Scientist: How does a small protein grip a site where an exposed strand edge lies beside a greasy patch ringed with charges? The target is the amidase AmpD from Hydrocoleum sp. CS-953: MFSPNFEPRPGGPSDVTSIIFHHTGSDNGDGTISWFQNPNSRVSAHYVVDRDAQITNMVDTNDRAWHAGISELNGRSNVNDFSIGIEIVNPDGNWSPYTEAQYQSLEWLTQDLLNKYPSITHITGHEDVALPKGRKSDPGDLFDWNRIREAAYGANPNVFPVVGAV

The starting binder is a 64-residue miniprotein: MIRRIGDFMIGRVFTLSNGILVGVFYYKDGSIEVWSPDPNFVVTDKTLDEIIAVAEELKEKAER

Co-folded model of the target and the binder:
């Protein structure tokens, strides 16, 4: 289950200010998990959310996972340093719908993470942080950010993250 | 709900046959959490079977 592809966050274990959603590029959740377990892949995410809503934790959220690549958010480079990466099993979120089961798990997970890390100020997509602009297209046009926004705003009354495209 | 982030290995959020939303989470220490945001959540003979089936699936996957 657990990925070896991680390291300590350079800003410390609590330096978590964003959540980044990805699509996996396939419908094979077990294959994604295996790829993140392979030390030669040099990639990982904190969570994989399969088509049936199974949530697999692969990297401790206090640690840096390797999911964002060359990236910037709100003027800060190296988004892996301060983010949580969530890989949602989907061939392509620009053409393939996410399942209701996936949204139910993502809503719960979003609320859980906001309760754990009140320092989170941004919840956005890989396509919104990747550099150069246009390098990534996930989680894509079919991802319903309103579901995530509604979950986030109900989680912690003292935290109002920016949710969606940035 | 107060949880340590990263404690669970595997989980699932789903709707029982009676329409109640639940989550089942298998933790690194071998514990299982069953959670529901619904104030009407009650476990019946049928919904207990549904919860157990999910918990057994998660446990099997966690052991692989």
């Amino acid at each position: 289950m657990f990925s070896p592809n991680f390291e300590p966050r350079p800003g410390g274990p609590s330096d978590v200010t964003s959540i980044i959603f990805h699509h996996t590029g396939s419908d094979n959740g077990d294959g994604t998990i295996s790829w993140f377990q392979n030390p030669n892949s040099r990639v990982s995410a904190h969570y994989v959310v399969d088509r049936d809503a199974q949530i697999t934790n692969m990297v401790d959220t206090n640690d840096r996972a390797w999911h964002a690549g060359i990236s910037e958010l709100n003027g800060r480079s190296n988004v892996n340093d301060f983010s949580i990466g969530i890989e949602i099993v989907n061939p392509d979120g620009n053409w393939s719908p996410y399942t209701e089961a996936q949204y139910q798990s993502l809503e719960w997970l979003t609320q859980d993470l906001l309760n754990k890390y009140p320092s989170i100020t941004h919840i956005t997509g890989h396509e919104d942080v990747a550099l150069p602009k246009g390098r990534k297209s996930d989680p894509g046009d079919l991802f319903d950010w309103n579901r995530i926004r509604e979950a986030a705003y109900g989680a912690n009354p003292n935290v109002f993250p920016v949710v969606g495209a940035v | 709900m107060i949880r340590r982030i990263g404690d669970f290995m595997i989980g699932r959020v789903f709707t029982l046959s009676n329409g109640i939303l639940v989550g089942v989470f298998y933790y690194k220490d071998g514990s299982i959490e069953v959670w529901s945001p619904d104030p009407n959540f009650v476990v019946t003979d049928k919904t207990l079977d549904e919860i157990i089936a999910v918990a057994e699936e998660l446990k099997e996957k966690a052991e692989r």

Colleague: Its first strand pairs with the target backbone at I55 and N57, while binder F8, V13, F25 and W35 gather around target W108. All structures and binding outcomes here come from computer prediction, with no assay behind them.

Scientist: In the binder's helix, K61 hydrogen-bonds to target Q54 and A62 grazes target M1. Gain, loss or no change from K61R with A62W?

Colleague: No real predicted change, so the parent sequence stays. R61 adds a salt bridge to target D52 and W62 rests on target M1, to no evident benefit.

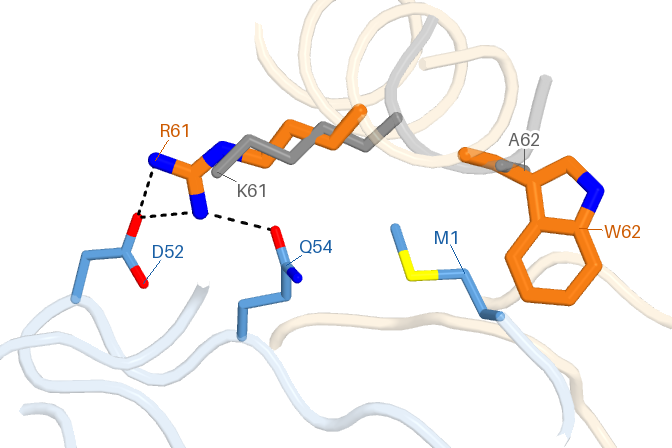
K61R and A62W near target M1, D52 and Q54, with old side chains gray, new ones orange and target residues blue. These views use one predicted model apiece and draw its polar contacts as dashes; some don't hold up in repeat predictions, and the text doesn't count them.

Scientist: Loop residue I2 has no stable contact, and R12, in the first strand, pairs with target D52 and touches A53. Is binding better after I2N and R12K?

Colleague: Better, yes, as predicted, and this becomes the parent sequence. N2 makes no lasting contact either. K12 keeps the salt bridge and lies along target D52, A53 and Q54, perhaps fitting more closely, though neither mutation is isolated.

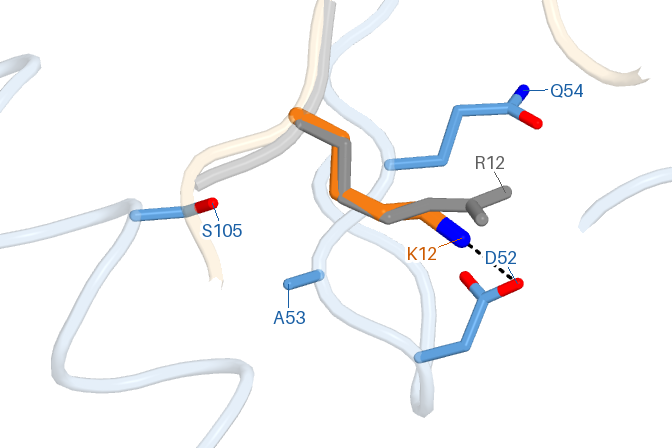
R12K beside target D52, A53 and Q54.

Scientist: Take that K12, plus loop residue K28, which brushes target N57 and D60. Do K12F and K28L damage binding?

Colleague: They do; predicted binding suffers. F12 covers the same residues without the salt bridge, and L28 hardly reaches target F2. Hydrogen bonds to target Q104 and S105 also disappear. The lost charge pair is a plausible cause.

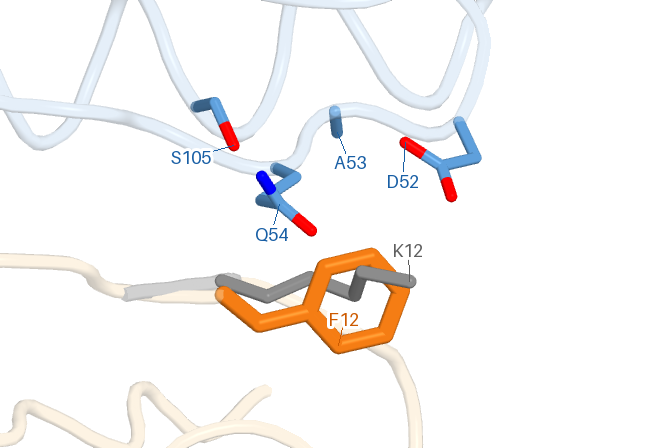
K12F beside target D52, A53 and Q54.

Scientist: F25, in the second strand, rests on target W108, and A62 barely reaches target M1. Gain or loss from F25I with A62F?

Colleague: A large predicted loss. I25 still meets W108, but binder R3 leaves it, and F62 finds no steady partner. A branched side chain may replace a flat ring poorly, though both mutations could contribute.

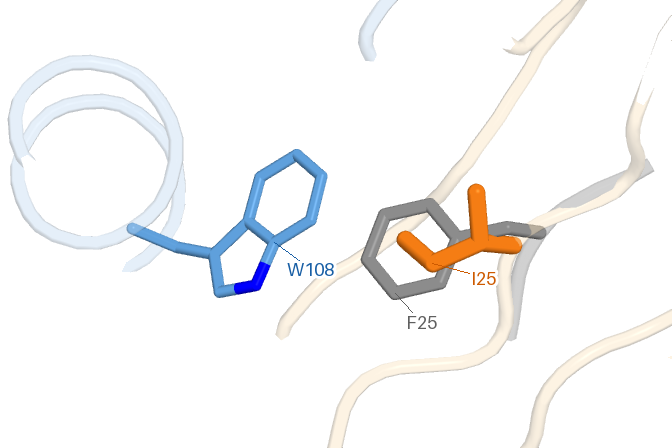
F25I against target W108.

Scientist: Besides F25 on that tryptophan, there is helix residue E57, near the like charge of target D52. Is binding better after F25R and E57V?

Colleague: No, it's modelled as worse. V57 removes the like charge, and R25 touches W108 and pairs with target D112. But binder F8 leaves W108 and V13 loses its hydrogen bond to target S105, suggesting disturbed packing.

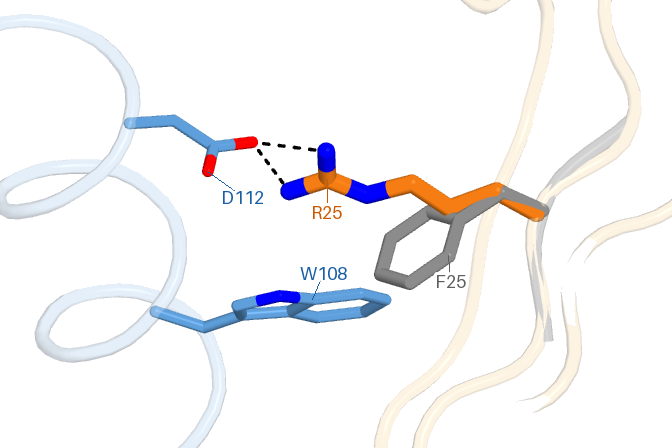
F25R near target W108 and D112.

Scientist: In the parent sequence, K61 now pairs with target D30 and touches Q54. Does K61R alone hurt?

Colleague: It doesn't; predicted binding is stable, and the lysine stays. R61 keeps the salt bridge and hydrogen-bonds to Q54, so either positive side chain seems adequate.

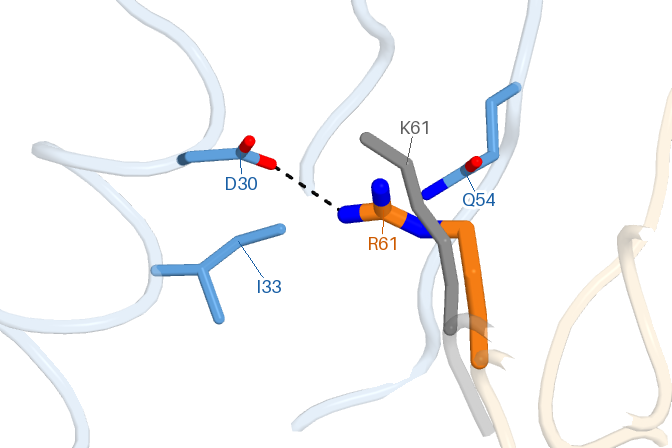
K61R near target D30 and Q54.

Scientist: K28 skims target N57 and D60, and E57 sits near target D52. Gain, loss or no change from K28L with E57S?

Colleague: Essentially no computed change, so neither is kept. L28 settles on target F2, and S57 has no stable contact. That points to K12F as the likelier source of the earlier loss with K28L.

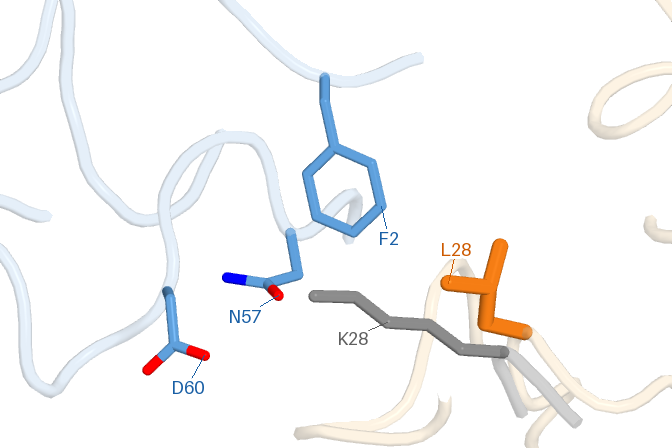
K28L near target F2, N57 and D60.

Scientist: Loop residue F8 lies against target Y47, I55 and W108. Is binding better after F8L?

Colleague: Better, yes, in the prediction, and L8 joins the parent sequence. It keeps I55 and W108 but releases Y47. Binder K28 gains a hydrogen bond to target N57, while a salt bridge to target D112 and a hydrogen bond to Q104 go. Leucine may fit more easily; the contacts alone don't explain the gain.

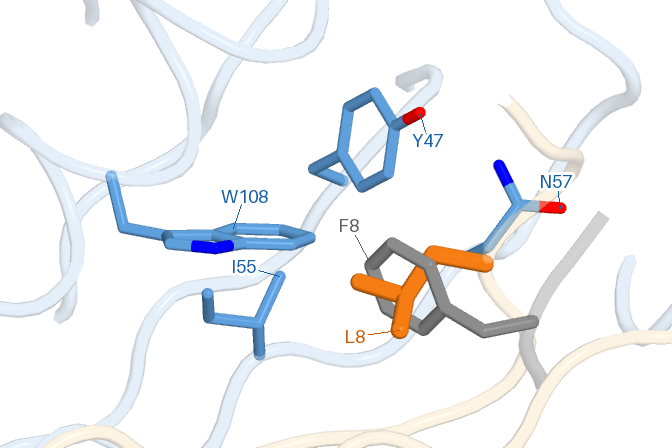
F8L among target Y47, I55 and W108.

Scientist: Loop residue I5 has no steady partner, and G11, in the first strand, bonds backbone to backbone with target I55. Do I5H and G11F damage binding?

Colleague: They do; predicted binding suffers badly. H5 stays unengaged. F11 keeps the backbone bond and presses against target I55, W108 and L109, but binder L8 loses I55. The ring probably crowds its neighbors.

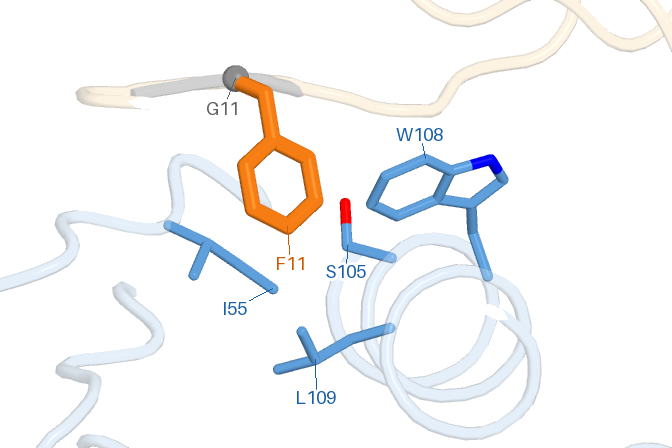
G11F among target I55, W108 and L109.

Scientist: K12 pairs with target D52, and F25 leans on target W108. Gain or loss from K12E with F25Y?

Colleague: A large computed loss. E12 scarcely touches target Q54 and is probably repelled by D52. Y25 contacts target I55 and W108, but binder L8 and V13 both leave W108. Either mutation could be responsible.

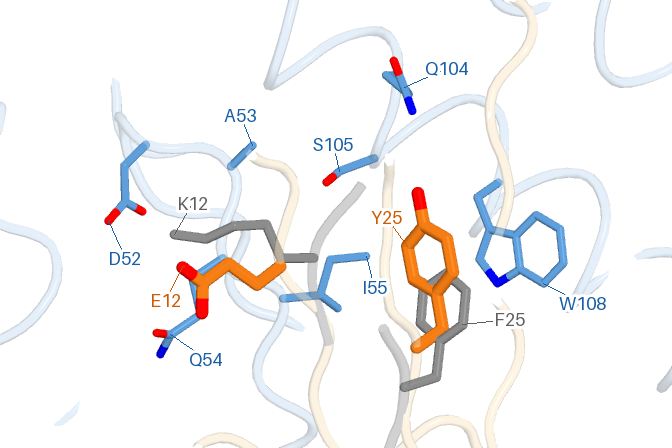
K12E and F25Y near target D52, Q54, I55 and W108.

Scientist: Is binding better if F25, on that same tryptophan, alone becomes arginine, F25R?

Colleague: No, it's predicted to be far worse. R25 still touches W108, but binder V13 loses both W108 and its bond to target S105. A flexible, charged side chain apparently cannot support this hydrophobic cluster as phenylalanine does.

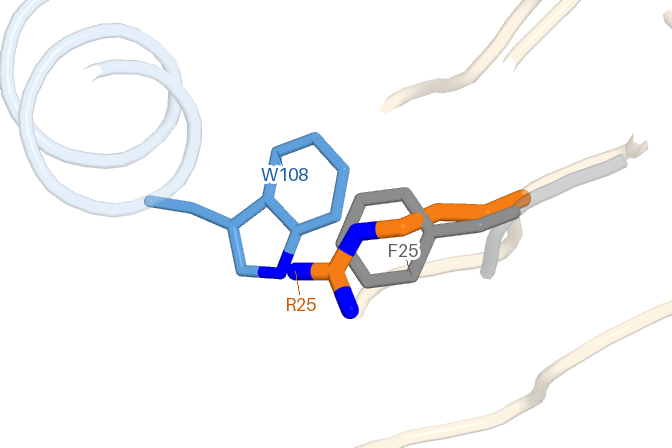
F25R against target W108.

Scientist: V13, in the first strand, nestles against target Q104, S105 and W108, which F25 also touches. Do V13R and F25Y damage binding?

Colleague: They do, severely, in the prediction. No reliable bound arrangement emerges, so new contacts can't be read. Burying a charge by W108 may be costly, but the tyrosine is also suspect.

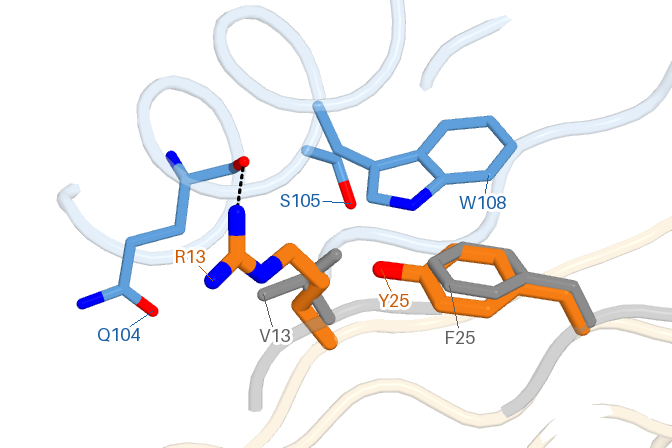
V13R and F25Y near target Q104, S105 and W108.

Scientist: G11 bonds to the backbone of target I55, and E57 lies near target D52. Gain or loss from G11V with E57H?

Colleague: A large predicted loss, with the binder's placement uncertain. Valine may obstruct the strand pairing, though its effect isn't separated from the histidine's.

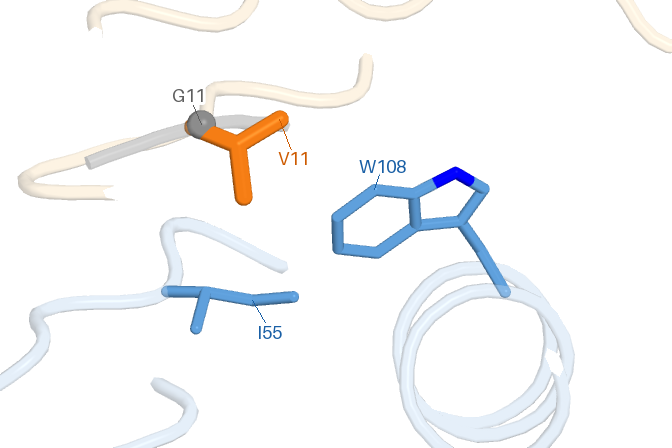
G11V near target I55 and W108.

Scientist: Loop residue R3 now only grazes target D112 and N115, while G11 holds target I55. Is binding better after R3L and G11H?

Colleague: No, it's computed as far worse, again without a trustworthy placement. Every design replacing G11 fares badly, suggesting there is little room for a side chain, although each carries another mutation.

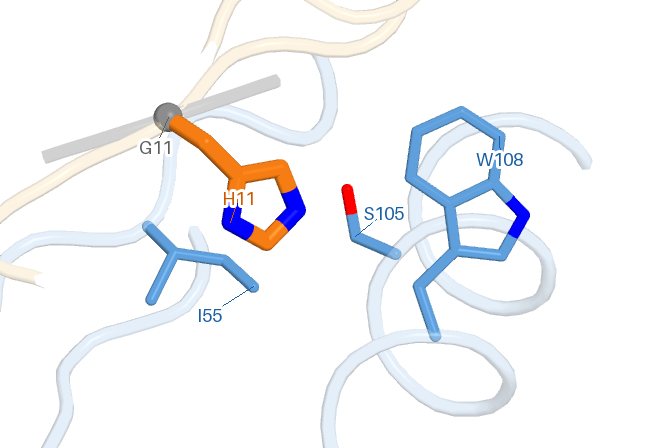
G11H near target I55, S105 and W108.

Scientist: V13 contacts target Q104, S105 and W108, and A62 has no steady partner. Do V13M and A62W damage binding?

Colleague: They don't; predicted binding improves, and both enter the parent sequence. M13 keeps those contacts and the backbone hydrogen bond to S105, while W62 covers target M1 and F2. Binder K61 trades target Q54 for D30. Flexible, nonpolar methionine may fill the space better. A62W brought no gain earlier alongside K61R, but the credit here can't be divided.

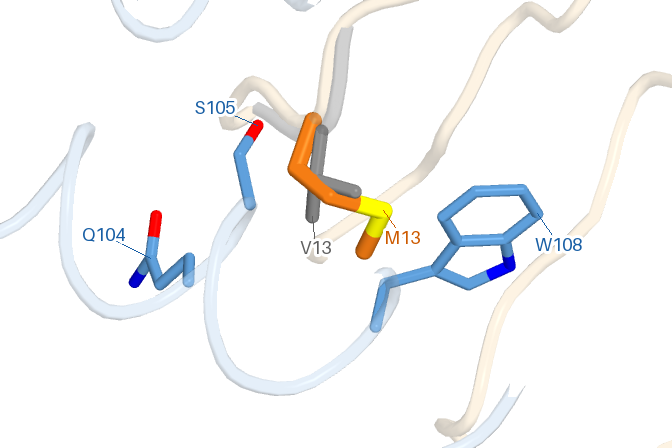
V13M against target Q104, S105 and W108.

Scientist: With K61 paired to target D30, is K61R a gain, a loss or no change?

Colleague: No appreciable predicted change, so the lysine stays. R61 makes the same salt bridge, again suggesting that the two are interchangeable here.

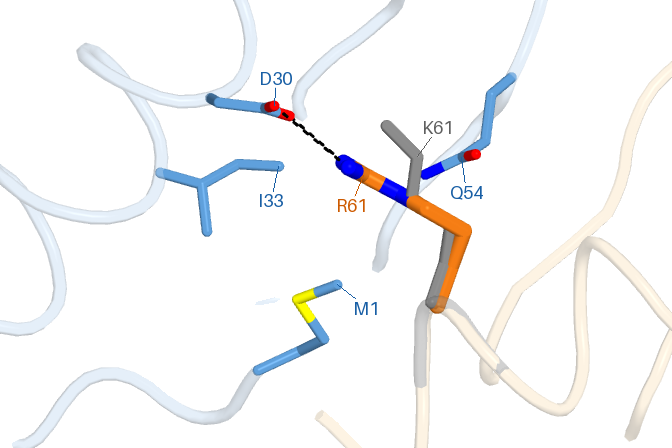
K61R near target D30 and Q54.

Scientist: Which design is best overall?

Colleague: The one carrying I2N, F8L, R12K, V13M and A62W. It has a confidently modelled interface and is predicted to bind far better than the start: MNRRIGDLMIGKMFTLSNGILVGVFYYKDGSIEVWSPDPNFVVTDKTLDEIIAVAEELKEKWER

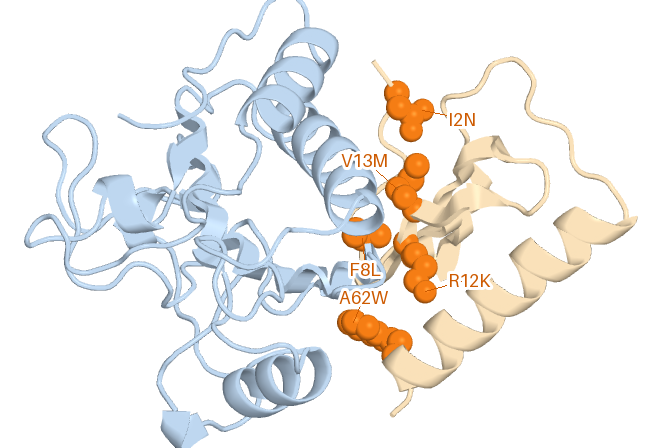
The whole final complex, with the target pale blue, the binder pale orange and side chains that differ from the start as orange spheres.

Scientist: So what does this target want from a binder?

Colleague: The predictions favor a strand whose positions 9 and 11 pair with the target backbone at N57 and I55, with glycine at 11. Around target W108 they favor fitted hydrophobic side chains: leucine at 8, methionine at 13, phenylalanine at 25 and the tryptophan at 35, which is never varied. At the rim, they favor lysine at 12 facing target D52, and accept lysine or arginine at 61 near target D30. Tryptophan at 62 can cover target M1 and F2, though its own value is unclear.

They argue against arginine at 25 and, less directly, against other replacements there, any side chain at 11, arginine at 13 and losing the positive charge at 12. An extra contact seems a poor trade when it unsettles the cluster around target W108.